# Redesigning a minibinder for a MarR family regulator

The target was a MarR family transcriptional regulator from Natronomonas.

Target sequence: MSTDDPVELGVQLLARLEHAELSLPELIDRIETVSTHPETTRAILEEAERRGHISRDGETVKPVSGQFLSFESEVVTRGGEFECRRCGASISTGYFMKLEAGEHGPFGSSCIRKVTGRE

Starting minibinder: NERLERQIEEIIEQVEKQSREVREYYREVSSSGGMSRADVKRLIKMIHRLVLYILMLIDLIEELLQ

Predicted starting complex, target first:
Amino acid sequence: MSTDDPVELGVQLLARLEHAELSLPELIDRIETVSTHPETTRAILEEAERRGHISRDGETVKPVSGQFLSFESEVVTRGGEFECRRCGASISTGYFMKLEAGEHGPFGSSCIRKVTGRE
Amino acid sequence: NERLERQIEEIIEQVEKQSREVREYYREVSSSGGMSRADVKRLIKMIHRLVLYILMLIDLIEELLQ
């Protein structure tokens, strides 16, 4: 299921990141799994910063985690034919994040870990 | 004001880097016998990221009016 509000979806994604630190391009890599349109990506960044989910000092970004994503209860898997939103690869098992604004995915298993910083 | 100046410099640097990457990618794919639909989509995505950096720069410059 998709959301009608990509800004809210992106902000909720950034609220669940586990990285100690990211470069600005690395943060934008995560945002672009939601939307690549610059006004939308800017809005996600601004709102996540305003809500305190990330702290940015120039090119250095630090997620301010409130609660990490529970892979047992907040990630669902589905069989099918999908294209990973991070890398574009064809996958037969899609991993989806269950965020309040909607489901975000599909991802491959390694890509969902990379996006969230679980690795 | 010192923090803001550093942030401005860093975004300008990202604009320069991203612009260079757009040019290099364009040259690479346009010289290989024409651009596929996937090549065009990737180029557009890279340009969208460049626009994002420019918007962020404008926001930072506007903070100088505060």
């Amino acid at each position: 299921m998709s959301t009608d509000d990509p800004v809210e979806l992106g902000v909720q994604l950034l609220a669940r990141l586990e990285h100690a630190e990211l470069s600005l391009p690395e943060l934008i890599d995560r945002i672009e799994t939601v939307s690549t349109h610059p006004e939308t990506t800017r809005a996600i960044l601004e709102e996540a910063e305003r809500r305190g989910h990330i702290s940015r000092d120039g090119e250095t970004v630090k997620p301010v985690s409130g609660q990490f994503l529970s892979f047992e209860s907040e990630v669902v898997t589905r069989g099918g034919e999908f294209e990973c939103r991070r890398c574009g690869a064809s996958i037969s098992t899609g991993y989806f994040m269950k965020l309040e604004a909607g489901e975000h995915g599909p991802f491959g298993s390694s890509c969902i870990r990379k996006v969230t910083g679980r690795e | 004001n010192e923090r803001l100046e550093r942030q401005i410099e860093e975004i300008i640097e990202q604009v320069e880097k991203q612009s260079r990457e757009v040019r290099e990618y364009y040259r690479e794919v346009s010289s290989s016998g024409g651009m596929s639909r996937a090549d065009v989509k990737r180029l557009i995505k890279m340009i969208h990221r460049l626009v994002l950096y420019i918007l962020m720069l404008i926001d930072l410059i506007e903070e100088l009016l505060q």

All structures and all gains or losses in binding described here were computed predictions, and none was checked by experiment.

## Step 1: Glu10 to Lys, His48 to Ile, Tyr53 to Trp

This variant ranked far worse than its parent, the starting design, and no reliable binding pose emerged. In the parent, Glu10 and His48 hydrogen-bonded to the backbone of target Glu59 and Thr36, respectively, while Tyr53 lay against target Leu24 and Ile28. Isoleucine has no side-chain group for such a bond, and tryptophan needs more room than tyrosine, but neither effect was tested separately.

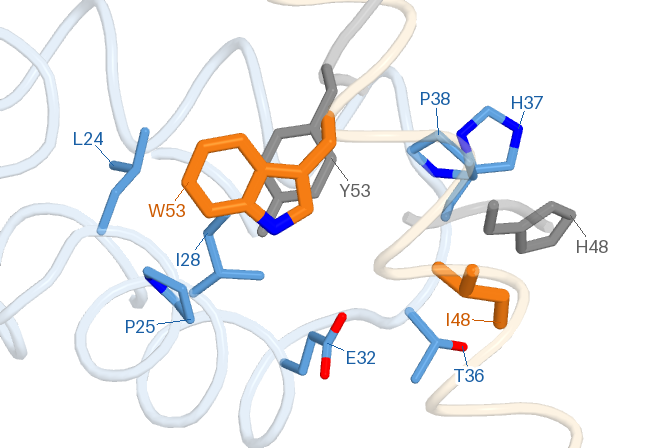
Tyr53 to Trp and His48 to Ile near target Leu24, Ile28, Thr36 and Pro38, with old side chains gray, new ones orange and target residues blue. Dashes in these pictures mark polar contacts in a single prediction; the text counts only contacts that most of the models share.

## Step 2: Glu10 to Leu, Gln14 to Thr, Leu55 to Phe

Together, these replacements ranked far worse. Leu10 still met target Gly58 but lost the backbone hydrogen bond to Glu59. The shorter Thr14 only grazed target Glu59, whereas glutamine had bonded to it and covered Pro25. Phe55 added target Glu39 to its neighbours Pro38 and Arg42, which may have been too little to offset the losses on the binder's first helix.

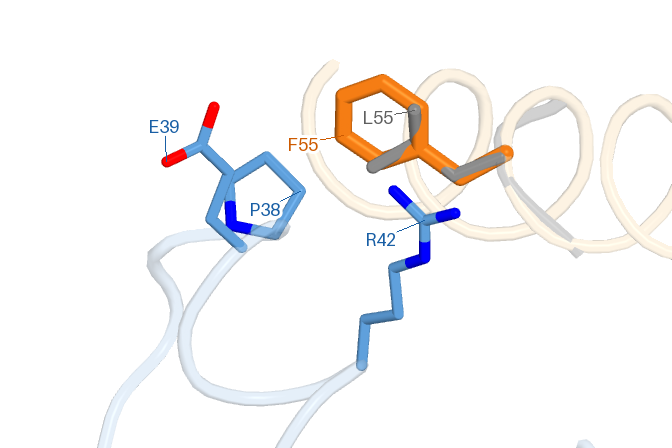
Leu55 to Phe beside target Pro38, Glu39 and Arg42.

## Step 3: Gln14 to His, Arg49 to Tyr, Tyr53 to Phe

The design ranked far worse and could not be placed on the target with confidence. Arg49 had rested on target Ile28 and formed salt bridges with Asp29 and Glu32, a pairing that uncharged tyrosine cannot reproduce. That was a plausible cause, although Gln14's hydrogen-bonding amide and Tyr53's hydroxyl were removed as well.

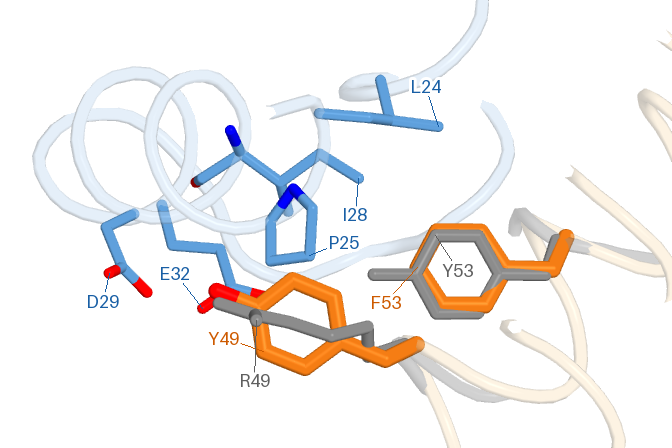
Arg49 to Tyr and Tyr53 to Phe, overlaid on the parent's pose near target Leu24, Ile28, Asp29 and Glu32.

## Step 4: Lys45 to Asn, Val51 to Tyr, Leu55 to Lys

Again the variant ranked far worse, with an uncertain pose. Asparagine removed the charge that had paired Lys45 with target Glu32. Val51 and Leu55 had both covered target Pro38, so a bulky ring and a charged chain may have fitted that nonpolar surface poorly. Lys55 might also have repelled target Arg42.

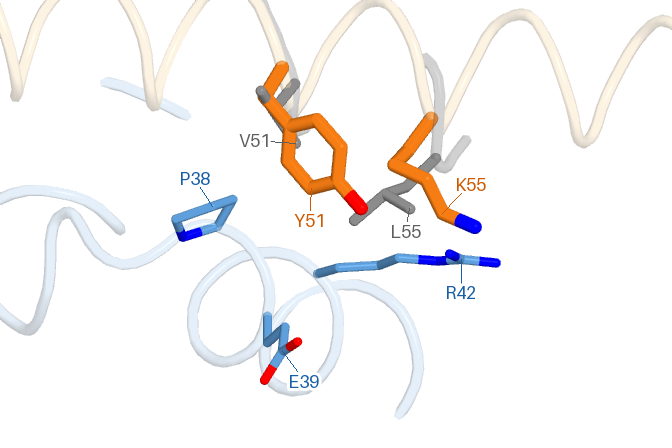
Leu55 to Lys and Val51 to Tyr near target Pro38, Glu39 and Arg42.

## Step 5: Arg6 to Lys, Gln7 to Leu, Arg49 to Tyr

This combination ranked far worse and yielded no dependable complex. Lysine kept the charge with which Arg6 had engaged target Asp57, and Gln7 had only brushed that part of the target. Suspicion therefore fell mainly on the loss of Arg49's salt bridges, shared with step 3.

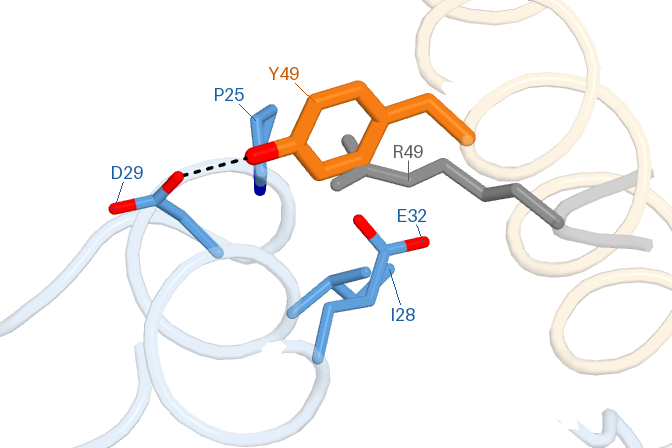
Arg49 to Tyr near target Pro25, Ile28, Asp29 and Glu32.

## Step 6: Gln14 to Leu

The replacement ranked better, and the variant became the parent. Leu14 lay against target Pro25 and Glu59, as glutamine had, but gave up the hydrogen bond to Glu59. Elsewhere, binder Tyr53 lost contact with target Leu24. Leucine probably suited the nonpolar proline ring better than an amide did, while retaining the reach that threonine had lacked. A surface hydrogen bond can be worth little, because water offers competing partners.

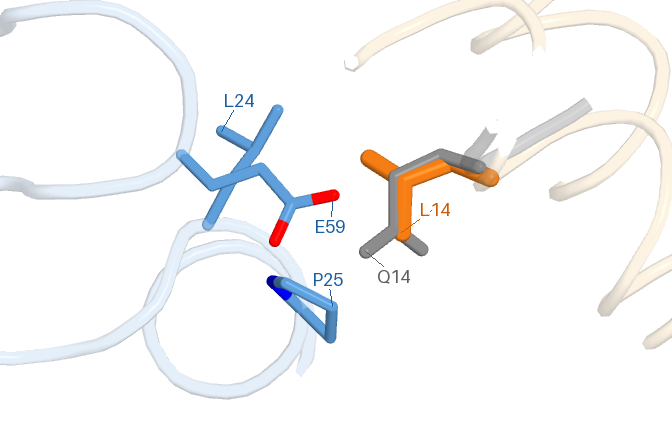
Gln14 to Leu beside target Leu24, Pro25 and Glu59.

## Step 7: Arg6 to Gln, Tyr53 to Phe, Leu55 to Phe

Against the new parent, this set ranked far worse. Gln6 lost the salt bridge to target Asp57, Phe55 kept target Arg42 but left Pro38, and binder Leu52 parted from target Thr41. There were gains too: Phe53 and Leu14 reached target Leu24, and binder Met56 met target Arg56. These apparently did not make up for the lost charge pair and altered packing.

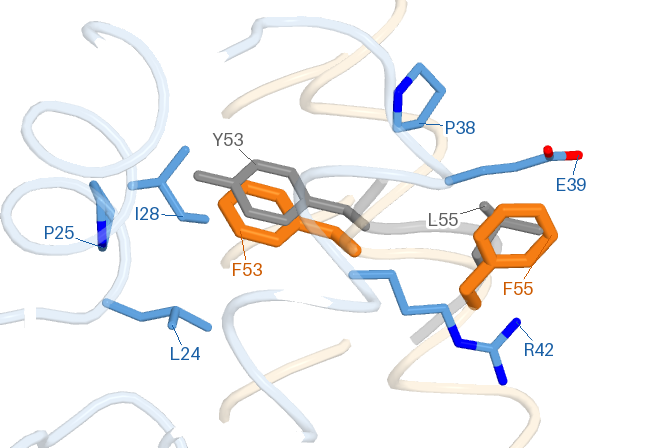
Tyr53 to Phe and Leu55 to Phe near target Leu24, Ile28, Pro38 and Arg42.

## Step 8: Gln7 to Leu, Arg49 to Ile, Leu52 to Lys

The resulting design ranked far worse, and its placement was unreliable. Leu52 had sat centrally among target Ile28, Thr41 and Arg42, where burying a lysine's charge would probably be costly. Ile49 meanwhile removed the charge facing target Asp29 and Glu32. Either seemed more disruptive than replacing the peripheral Gln7.

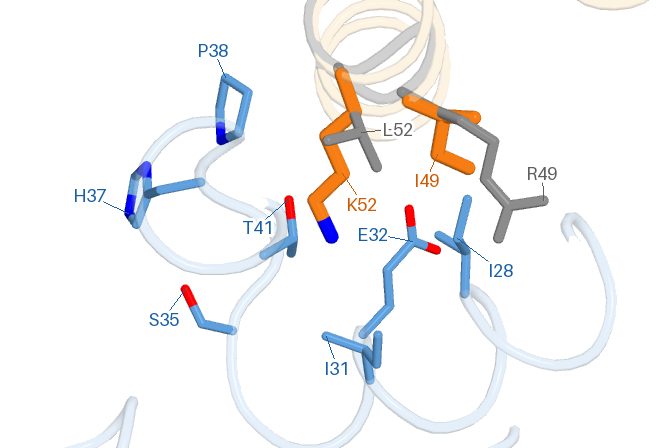
Leu52 to Lys and Arg49 to Ile, superimposed on the parent's pose near target Ile28, Glu32, Pro38 and Thr41.

## Step 9: Arg6 to Asn, Lys45 to Thr, Tyr53 to Asn

With these replacements the binder ranked far worse and had no convincing pose. Short, neutral side chains could not preserve the salt bridges from Arg6 to target Asp57 and from Lys45 to target Glu32. Asparagine also removed the ring that had covered target Ile28. Any of these losses could have contributed.

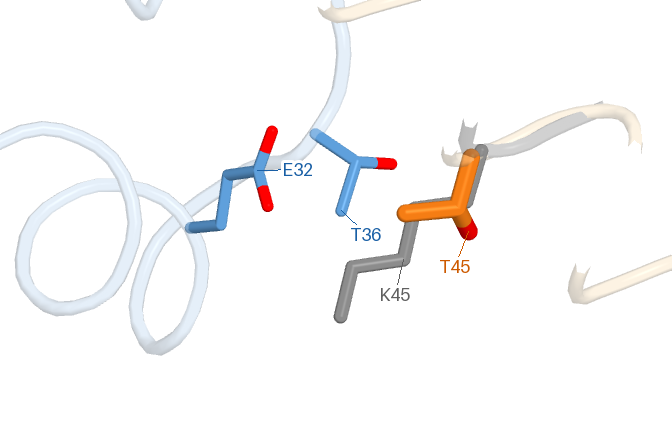
Lys45 to Thr, laid onto the parent's pose beside target Glu32 and Thr36.

## Step 10: Glu13 to Arg, His48 to Arg, Leu55 to Met

This variant ranked better, and all three replacements were carried forward. Arg13 made no stable contact, but it removed a negative charge from near target Glu59. Arg48 preserved histidine's contact with target Pro38 and both hydrogen-bonded to and lay along Thr36. The flexible Met55 retained leucine's contacts with target Pro38 and Arg42. Reduced repulsion and fuller packing were both reasonable explanations, and the step could not distinguish them.

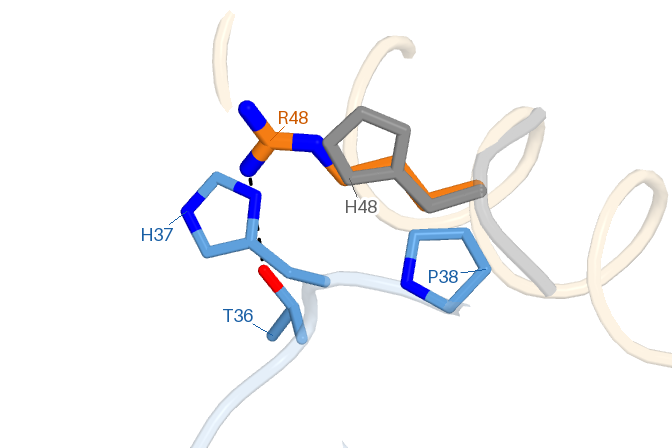
His48 to Arg beside target Thr36, His37 and Pro38.

## Step 11: Lys17 to Glu

The variant ranked about the same, so the parent was kept. Neither side chain made lasting contact with the target, which probably explained why even a charge reversal mattered so little.

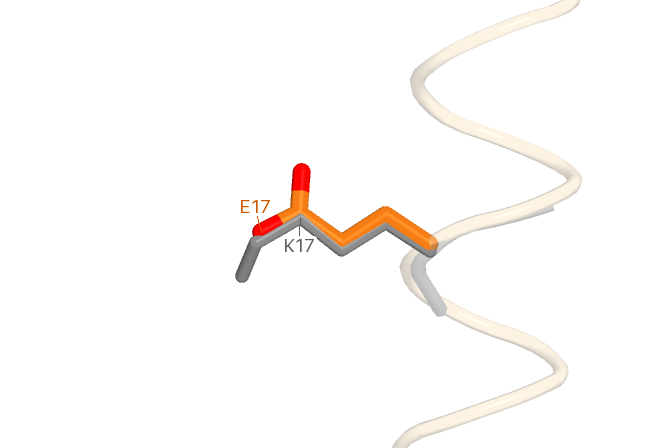
Lys17 to Glu, with no target residue near enough to show.

## Step 12: Arg48 to Leu, Met56 to Tyr, Asp59 to Trp

These replacements ranked far worse. Leu48 scarcely reached target Thr36, losing the hydrogen bond and the contact with Pro38. Tyr56 kept methionine's neighbours, target Leu24 and Leu45. Trp59 spread across target Arg42, Leu45, Glu46 and Arg56 but forfeited aspartate's salt bridge to Arg42.

Other contacts shifted too. Binder Ile11 and Leu14 reached target Leu24, and Leu52 met target Glu32, while binder Lys45 and Arg49 lost packing against the target. The large rings may have displaced the binder, trading well-matched interactions for mere bulk.

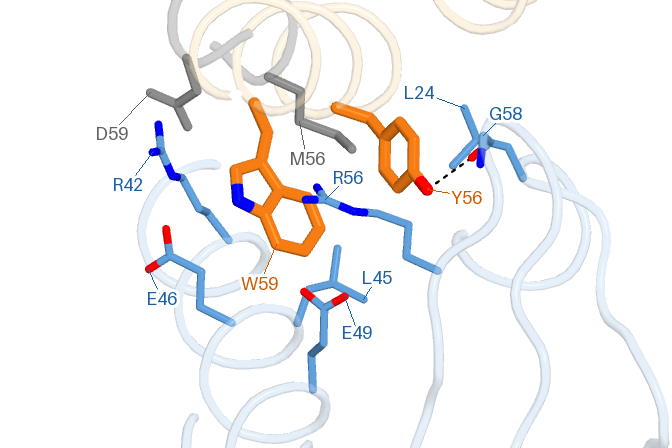
Met56 to Tyr and Asp59 to Trp among target Leu24, Arg42, Leu45, Glu46 and Arg56.

## Step 13: Glu10 to Lys

This replacement left the ranking essentially unchanged and was not retained. Lys10 exchanged a hydrogen bond to the backbone of target Glu59 for a salt bridge with that residue, but binder Arg3 lost its bridge to target Asp57. The effects may have cancelled. The result also suggested that step 1 had suffered mainly from its other replacements, although the parent differed.

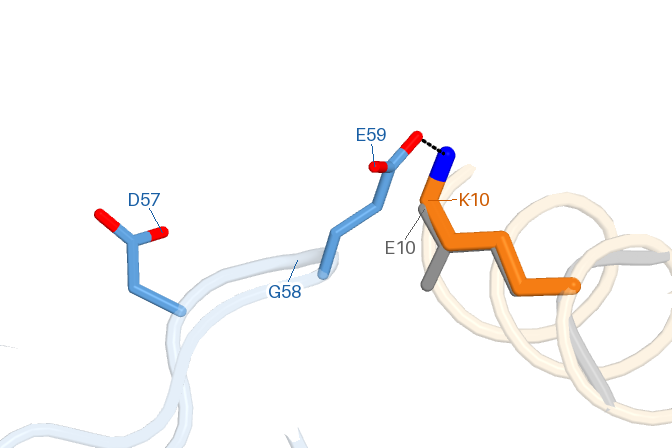
Glu10 to Lys beside target Asp57, Gly58 and Glu59.

## Step 14: Gln7 to Thr, Lys45 to His, Arg49 to Phe

The design ranked far worse, and its binding mode was left unresolved. Gln7 had made only glancing contacts, but Lys45 and Arg49 had supplied the positive charges facing target Asp29 and Glu32. Mostly neutral histidine and nonpolar phenylalanine probably left that acidic patch without partners.

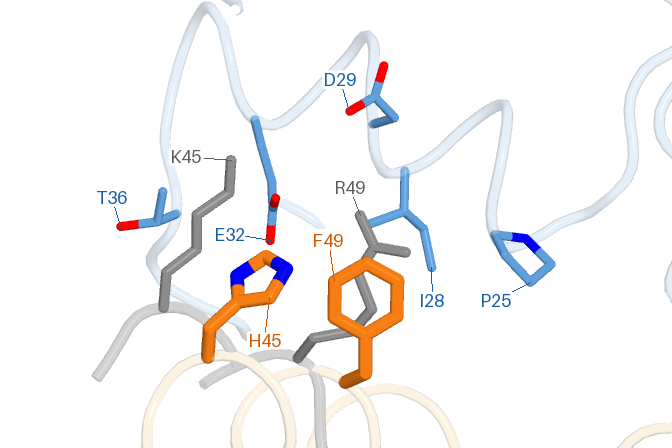
Arg49 to Phe and Lys45 to His near target Ile28, Asp29, Glu32 and Thr36.

## Step 15: Glu9 to Ser

The variant ranked level with the parent, which stayed in place. Position 9 had no persistent target contact with either residue, consistent with its indifference to a smaller, uncharged side chain.

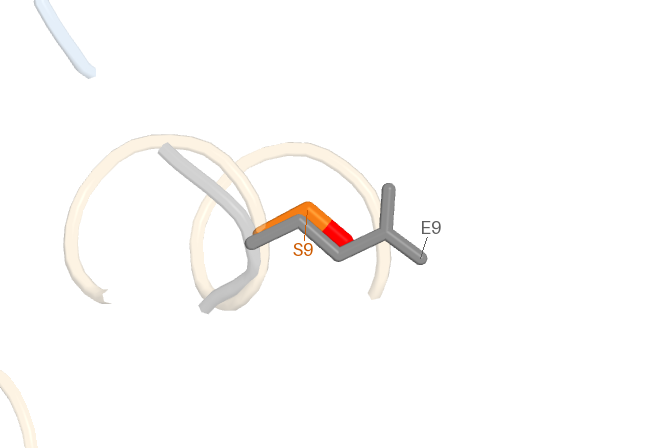
Glu9 to Ser, with no target residue within drawing distance.

## Step 16: Ser19 to Ala, Ser32 to Glu, Met56 to Leu

The combination ranked better and became the parent. Binder positions 19, in the first helix, and 32, in the loop, had no stable target contacts before or after. Leu56 kept target Leu45 but released Leu24, which binder Leu14 now reached. Binder Ile11 gained target Gly58, while Tyr53 drew away from target Ile28.

These exchanges did not clearly explain the improvement. Alanine might have stabilized the helix, or leucine might have let the binder settle differently, but neither was tested alone.

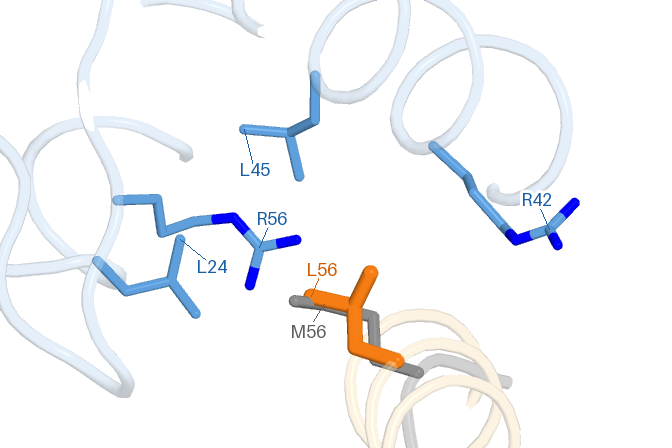
Met56 to Leu near target Leu24, Arg42, Leu45 and Arg56.

## Step 17: Arg48 to Leu, Arg49 to Lys, Tyr53 to Gly

This set ranked far worse, with no trustworthy pose. Leu48 could not hydrogen-bond to target Thr36. Lys49 kept a positive charge but lacked the broad guanidinium group with which arginine had engaged target Asp29, Glu32 and the Pro25 backbone. Tyr53 had only skimmed the target in this parent, but glycine could have weakened the binder's helix.

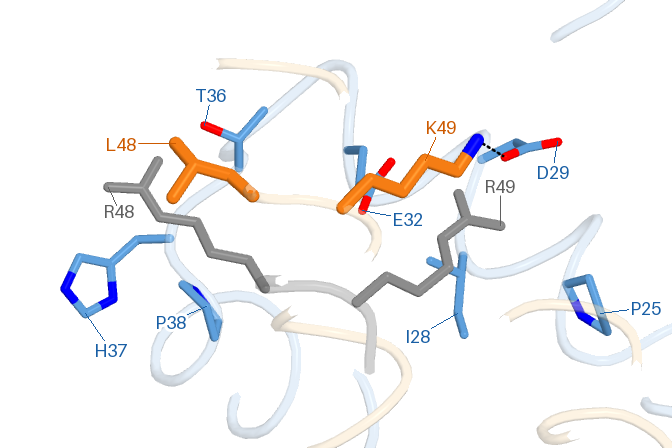
Arg49 to Lys and Arg48 to Leu near target Pro25, Asp29, Glu32, Thr36 and Pro38.

## The final design

The best design came from step 16 and included the replacements from steps 6 and 10. It ranked far better than the start and had a confidently predicted interface, in which binder Arg13 now formed a salt bridge with target Glu59.

Final sequence: NERLERQIEEIIRLVEKQAREVREYYREVSSEGGMSRADVKRLIKMIRRLVLYIMLLIDLIEELLQ

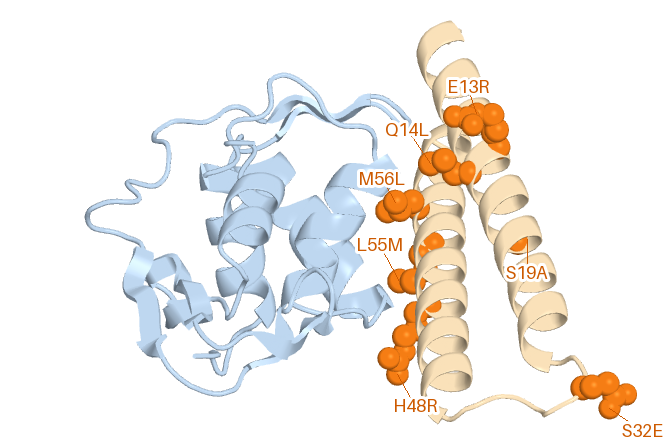
The final complex, with the target pale blue, the binder pale orange and side chains that differ from the start as orange spheres.

## What the target wanted from a binder

The predictions favored positive side chains opposite the target's acidic residues: binder Lys45 and Arg49 at Asp29 and Glu32, Arg3 and Arg6 at Asp57, and Arg13 at Glu59. Binder Arg48 supplied a long hydrogen-bonding side chain at target Thr36, and binder Asp59 answered target Arg42.

Between these polar contacts, the models favored aliphatic side chains of moderate size. Binder Leu14, the only improvement isolated by a single replacement, covered target Leu24 and Pro25. Binder Val51 and Met55 lay on target Pro38, Leu52 on Ile28 and Thr41, and Leu56 on Leu45. Binder positions 9, 10 and 17 tolerated the single replacements tried.

The predictions argued against replacing binder Arg49, Lys45 or Arg6, against aliphatic residues at 48, lysine at 52 or 55, and aromatic rings at 51, 55, 56 or 59. Every variant that replaced Tyr53 also ranked far worse. Each of these warnings came from combined replacements, so none established the cost of one residue alone.